Substitutions in a nanobody designed against a UPF0175 family protein

The target was a UPF0175 family protein, and the sequence used here may represent a single domain of it. The site consisted of two helical stretches and the loop that joins them.

Target sequence: MGTIDLPTGVYEALNVPEDEREDVVRRELAVALYREGILSVGKARELSGLSRREFHRLLGEREVDRHYTAAELDEDFEYARR

Starting design, a 118-residue nanobody: EVQLVESGGRLVRTGGSLRLSCAASGSTFSRFNLGWFRQAPGKEREVVALISYNGRTTWHADFVKGRFTISRDNAKNTVYLQMNSLKPEDTAVYYCAALDYRTLDEYWGQGTQVTVSS

A model of the two together, with the target as the first chain:
């Protein structure tokens, strides 16, 4: 398991309730790493902790361009049919 | 609200060509990944081809690769399936599907019949 520490001063400066800080950081990091092509959509979603529908909504809200692979396109259609 | 209407299905001879069209209602067409599916009698509906909302990525099933081509025209709110080198086993009802890439909500047309004679 990989870990990353935030400097305490940075962590305490986060302008969200403490019990939401980890979730907010995970979501924003997931969006950024996906946008930059560092993580696949699947790994970014895993990092975010969000459901598939929630993560796709988040990317849409953040106006993140979806650069589908053929496999990802097929997977989304398969998911929607469930 | 999304409505999808397929057209172009008809009887063609083996080796022939056919182009299916699917017109979508509304101004949200640019949010849709689009697809063509087919269902032959007694078989499950199967994916034929898919195209991403921005048109940059396509997927084609192995059984149609090299013969069928999906494309889209956002100005006309329309997705197409160009079908070449048709075979009797391509006989099916062909359905258009739209998937909103932001919500994963899925919409279906009513289908158009394609029949390929020997």

Every effect on binding described here rests on a computational assessment of predicted structures, and none was measured. Residues are numbered sequentially along each chain, without an antibody scheme.

On the target, the site ran from the helical residues R52 to G60, through the loop V64 to T69, to the helical residues A70 to R81. The nanobody's CDR3 reached all of these parts, while CDR1 and CDR2 met the loop and the later helix. Each design was made from the current lead, initially the starting sequence, and compared with it. Residues below belong to the nanobody unless assigned to the target.

The first design combined N33M in CDR1 with L99M in CDR3, and the modelled interaction got much weaker. N33 had hydrogen-bonded to target Y68 and lain against target L73 and F77, while L99 had rested on target D76 and F77. Methionine is a poor replacement for an amide in a hydrogen bond, which may have mattered, but the complex could not be placed reliably and the substitutions could not be separated.

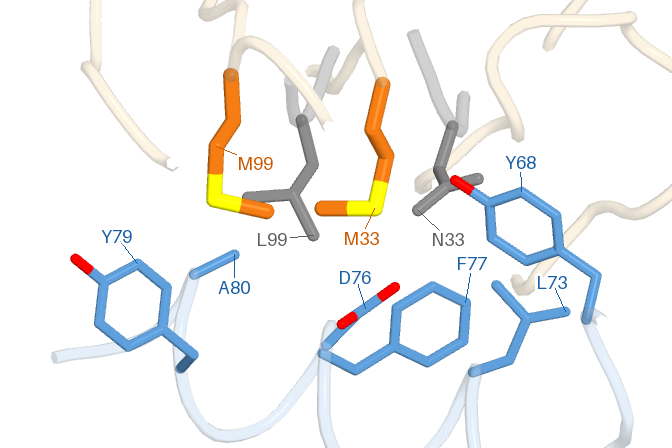
N33M and L99M near target Y68, L73, D76 and F77, with old side chains in gray, new ones in orange and target residues in blue. Throughout, dashed lines are the polar contacts of just the one model drawn; the description keeps to bonds found in a majority of the models.

N33I alone was also expected to give a much weaker binder. Its position on the target was uncertain, so the new contacts were unknown. Isoleucine branches close to the backbone and lacks the amide that had bonded to target Y68, so either shape or polarity could have been responsible.

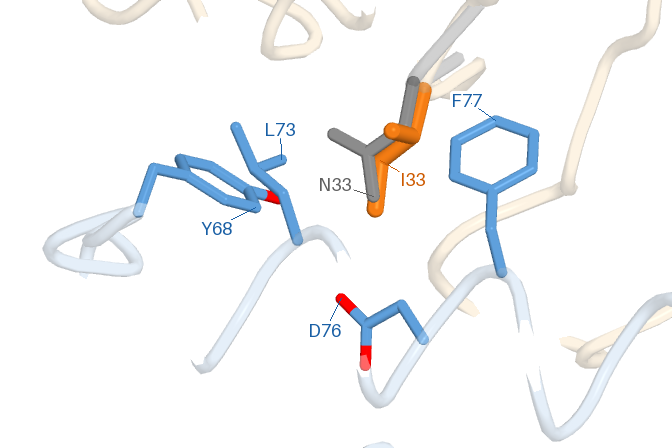
N33I with target Y68, L73, D76 and F77.

W59Q, in CDR2, left the modelled interaction about the same, and the lead was kept. Tryptophan had covered target A70 and D74, whereas glutamine reached only the alanine. The large ring apparently added little that a smaller polar side chain could not supply.

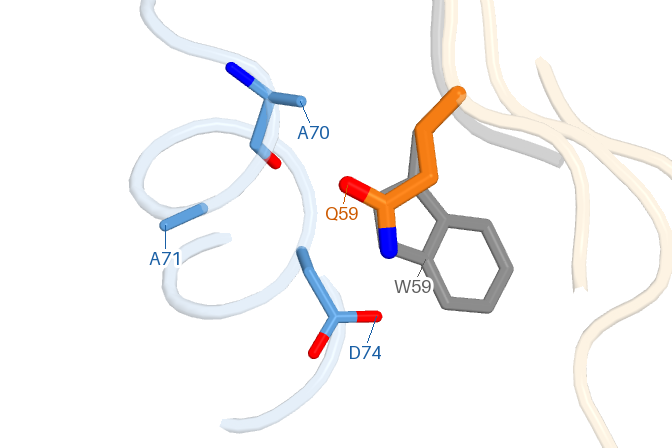
W59Q beside target A70, A71 and D74.

Pairing L34I in CDR1 with N54S in CDR2 made no appreciable difference to predicted binding, and neither was adopted. Both leucine and isoleucine at position 34 only grazed target F77. Serine gave up the marginal contact of N54 with target R66, so there was probably little to lose at either position.

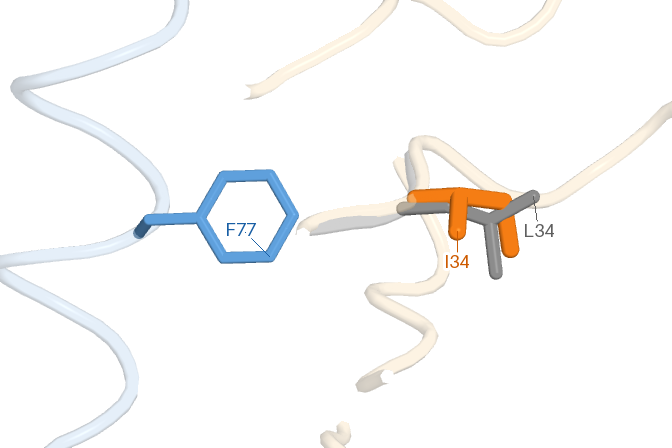
L34I and target F77.

With the CDR3 substitutions L99Y and D105E, the modelled interaction got weaker. L99 had sat against target D76 and F77, and D105 had formed a salt bridge with target R53. Tyrosine adds bulk, and glutamate carries the same charge farther out. Either might have disturbed the fit, but there was no dependable structure to show how.

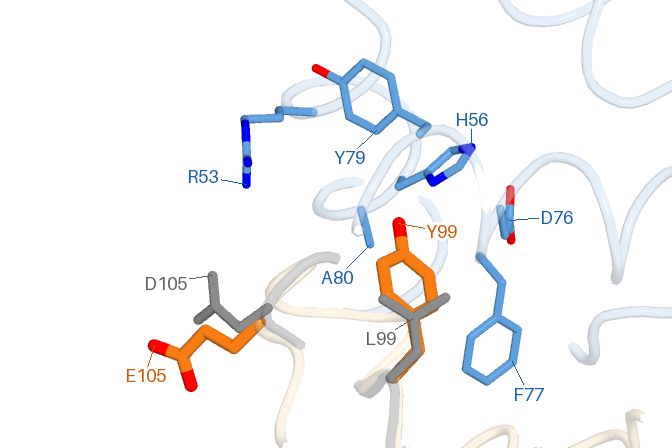
L99Y and D105E among target R53, H56, D76 and F77.

The design carrying Y53A and T57S in CDR2 was expected to be a weaker binder. Y53 had hydrogen-bonded to the target backbone at R66 and T57 to that at Y68, and both had packed against the target loop. Alanine removes the aromatic ring, while serine keeps a hydroxyl but drops a methyl group. Reduced packing was a plausible cause, although the binding arrangement was too uncertain to confirm it.

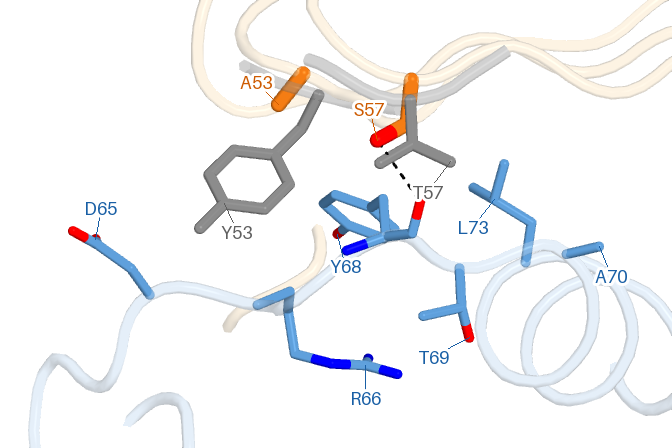
Y53A and T57S along target D65, R66, Y68, T69 and A70.

After R102L in CDR3, the modelled interaction was essentially unchanged, and the starting design remained the lead. Leucine kept the contact with target G60 but lost the main-chain hydrogen bond to target R57. Neither that bond nor the positive charge seemed essential in this setting.

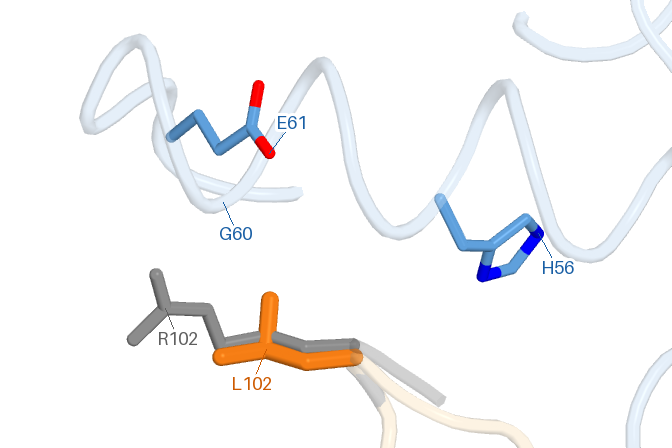
R102L near target H56, G60 and E61.

S52D in CDR2 together with R102Y in CDR3 made the modelled interaction stronger. Aspartate lay against target Y68 and L73, as serine had. Tyrosine preserved the main-chain bond to target R57 and the packing against target G60, and added a hydrogen bond to that glycine's backbone. Neighbouring Y101 also gained a backbone hydrogen bond to target R66. Better anchoring of CDR3 may explain the gain, though neither substitution could be credited alone. This design became the current lead.

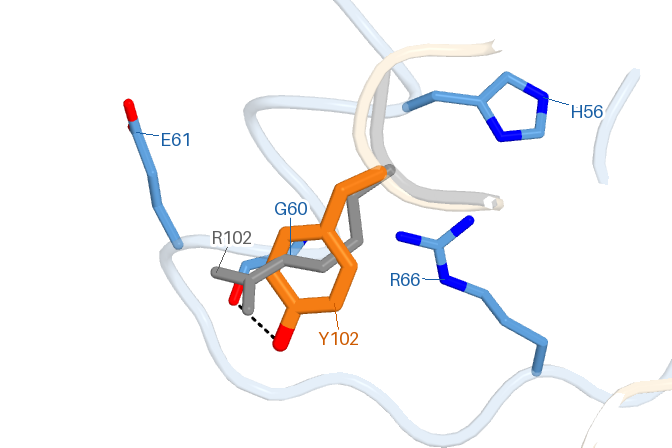
R102Y with target H56, G60, E61 and R66.

On that background, L104F in CDR3 was expected to yield a weaker binder. Leucine had nestled between the helices, among target R52, R53, H56, D76 and Y79. Phenylalanine kept those neighbours and reached target A80, and L99 and Y102 picked up further packing, but the backbone bond from Y101 to target R66 disappeared. The larger ring may have shifted CDR3 in a way that extra contact did not repay.

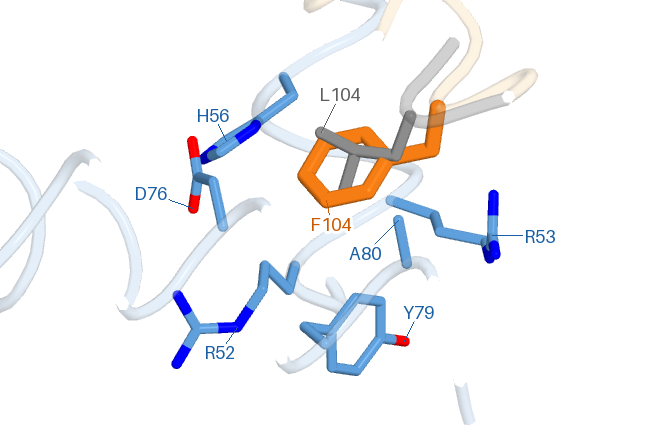
L104F among target R52, R53, H56, D76, Y79 and A80.

The modelled interaction got much weaker with E106D, also in CDR3. Glutamate had leaned on target A80, and no reliable placement emerged for the aspartate design. Since the charge was conserved, side-chain reach or loop conformation may have mattered, but the modest original contact did not explain so large a loss.

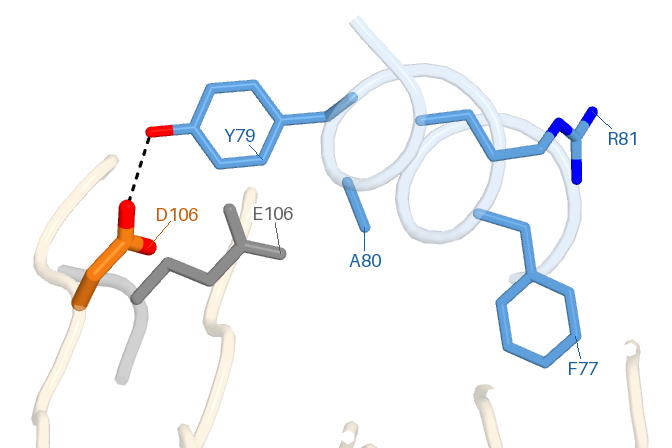
E106D beside target F77, Y79, A80 and R81.

A97G and Y102L, made together in CDR3, weakened the modelled interaction. Position 97 only brushed target F77 before and after. Leucine at 102 still touched target G60 but lacked the hydrogen bonds to the target backbone at R57 and G60. Their loss was a plausible cause, consistent with leucine having merely matched arginine earlier, although glycine could also have loosened the base of the loop.

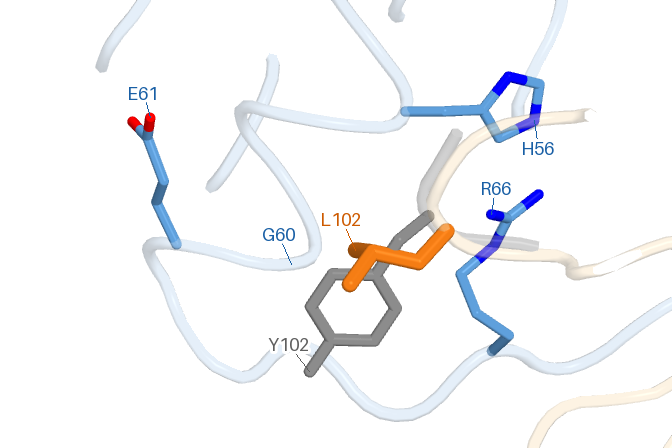
Y102L near target H56, G60, E61 and R66.

T103K in CDR3 produced what was expected to be a much weaker binder. The backbone hydrogen bond to target R53 survived, while that between Y101 and target R66 was lost. A positive charge near target R53 and R57 may have been unfavorable, but the contacts alone did not account for the size of the effect.

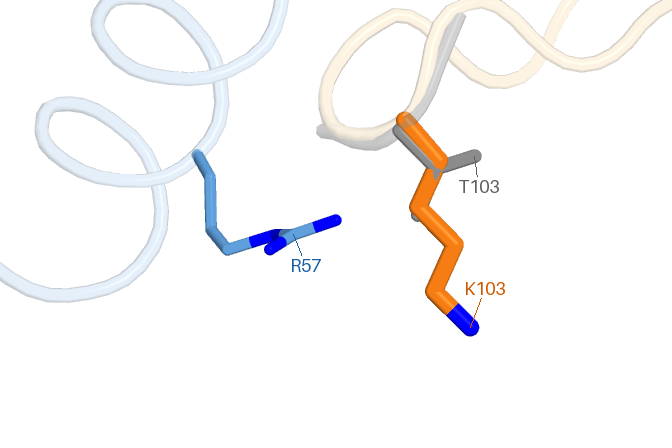
T103K and target R57.

With N33L in CDR1, the modelled interaction became much weaker. Leucine still fitted against target Y68, L73 and F77, but the hydrogen bond to that tyrosine was gone, as was the Y101 backbone bond to target R66. Because leucine is close to asparagine in size, this result and the earlier isoleucine and methionine designs suggested that hydrophobic packing could not replace the polar amide.

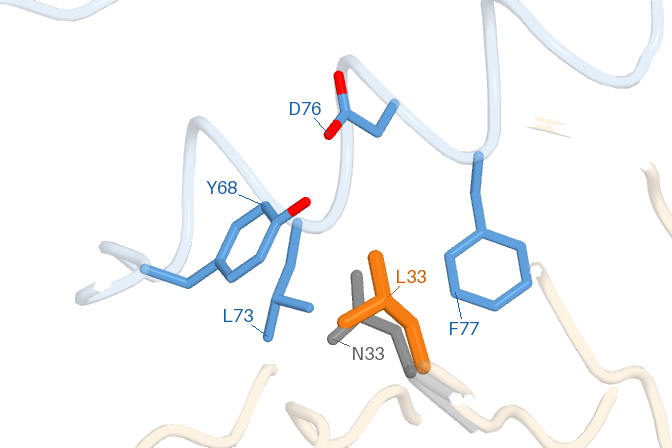
N33L with target Y68, L73, D76 and F77.

The Y53R design, altered in CDR2, was expected to bind much more weakly. In the current lead, tyrosine hydrogen-bonded to target D65 and the backbone of target R66, and lay across target R66 and Y68. Arginine made only glancing contact with target D65 despite their opposite charges, and Y101 lost its bond to target R66. The loop appeared to favor an aromatic surface here, in keeping with the earlier design containing Y53A.

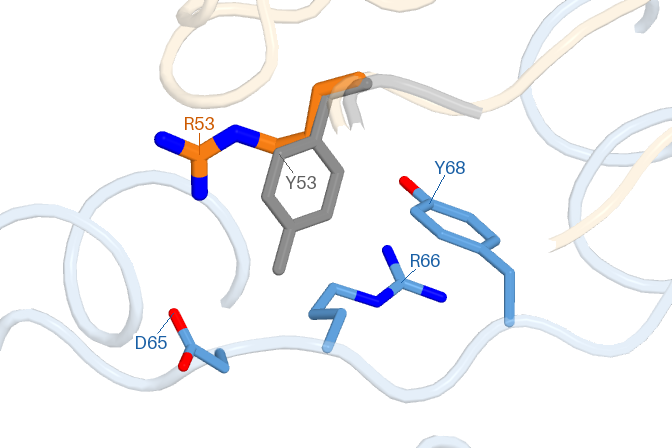
Y53R beside target D65, R66 and Y68.

Combining L34M in CDR1 with the reversion D52S in CDR2 made the modelled interaction weaker. Direct contacts hardly changed, with position 34 still skimming target F77 and position 52 still against target Y68 and L73. However, Y53 lost its hydrogen bond to target D65, and Y101 its backbone bond to target R66. Aspartate may have helped position the surrounding loops, though an effect of methionine could not be excluded.

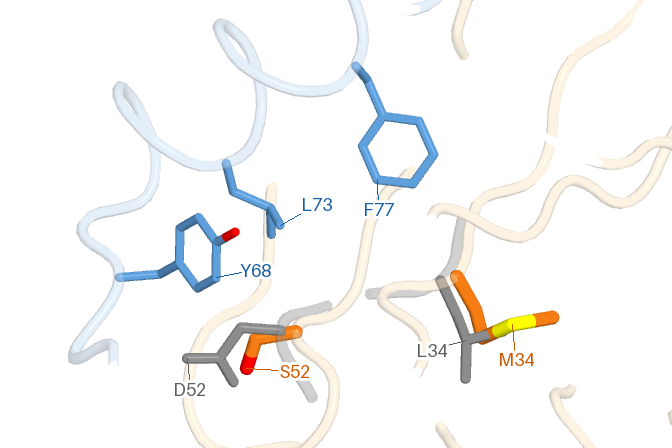
D52S and L34M near target Y68, L73 and F77.

G35V in CDR1 plus T57E in CDR2 was expected to give a weaker binder. Valine gained packing against target F77, but framework residue F37 lost its own. Glutamate gave up threonine's bond to the backbone of target Y68 and its contact with target A70. Elsewhere, R56 bonded to target H67 and Y102 reached target E61, while W59 parted from target D74 and Y101 lost its bond to target R66. The interface seemed to have rearranged unfavorably, through either substitution or both.

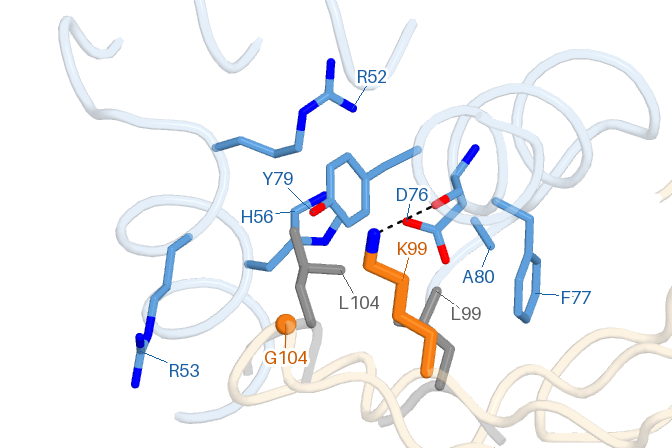
L104G and L99K among target R52, R53, H56, D76, F77 and Y79.



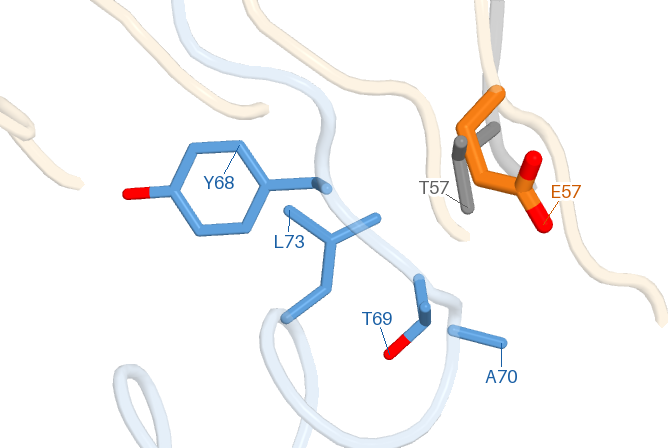
T57E with target Y68, T69, A70 and L73.

In the design made just before that one, the CDR3 pair L99K and L104G had left the modelled interaction much weaker. Lysine put a charge where L99 had met target D76 and F77, and glycine removed the side chain that had lain between the target's helices. Both changes plausibly cost hydrophobic packing, but the complex was too uncertain to show new contacts.

Y101I in CDR3 made the modelled interaction stronger. Isoleucine retained the packing against target R66 and Y68 and the backbone bond to that arginine, though not the one to target H56. Y102 now reached target L59 and hydrogen-bonded to the backbone of target V64, while Y53 lost its bond to target D65. The smaller side chain may have let its neighbour settle more closely onto the target. This design became the current lead.

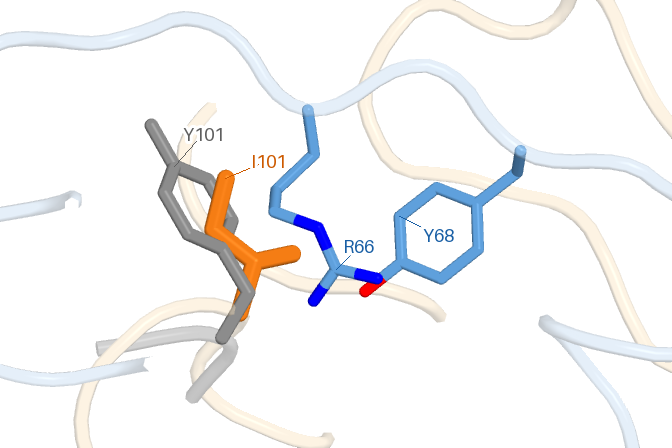
Y101I beside target R66 and Y68.

I51V in CDR2 had no clear effect on the modelled interaction and was not carried forward. Either side chain made only slight contact with target L73, so removing a methyl group probably changed little at the interface.

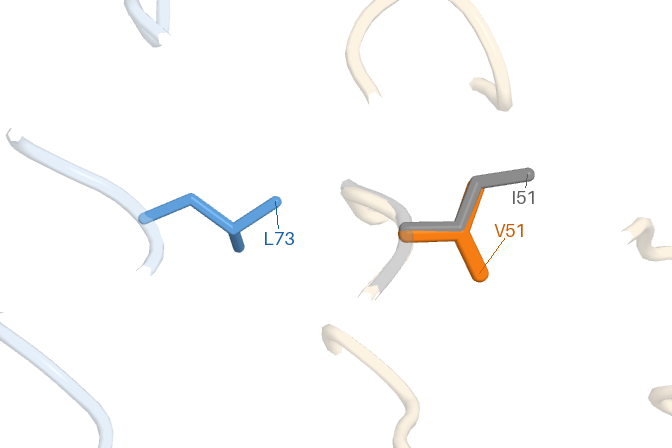
I51V and target L73.

The best design overall carried S52D, Y101I and R102Y. It was expected to be a much stronger binder than the starting nanobody, and its interface was predicted with moderate confidence.

Final sequence: EVQLVESGGRLVRTGGSLRLSCAASGSTFSRFNLGWFRQAPGKEREVVALIDYNGRTTWHADFVKGRFTISRDNAKNTVYLQMNSLKPEDTAVYYCAALDIYTLDEYWGQGTQVTVSS

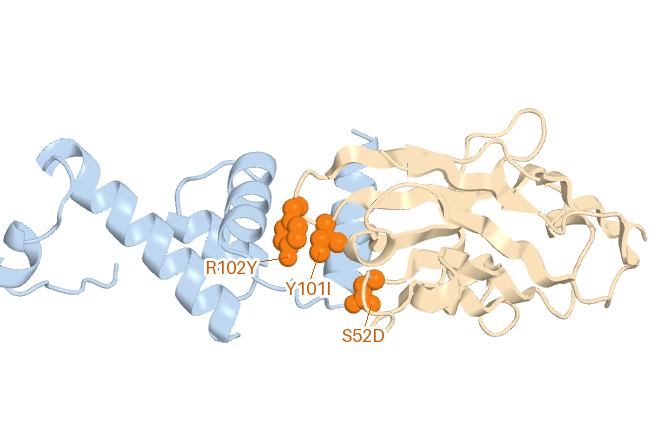
The final complex, with the target in pale blue, the nanobody in pale orange and the side chains from S52D, Y101I and R102Y as orange spheres.

The predictions favored a binder that combined packing with hydrogen bonds along the target loop. Around target R66 and Y68, that meant an amide at 33, tyrosine at 53, threonine at 57 and isoleucine at 101. Tyrosine at 102, which spanned the earlier helix and the loop, was favored in combination with aspartate at 52. On the helices, the best design kept hydrophobic F37, L50 and L99 around target F77, leucine at 104, aspartate at 105 opposite target R53, and glutamate at 106. Positions 34, 51, 54 and 59 each tolerated a substitution without predicted benefit. The predictions argued most clearly against hydrophobic residues at 33, arginine at 53, lysine at 103, phenylalanine at 104 and a shorter acid at 106.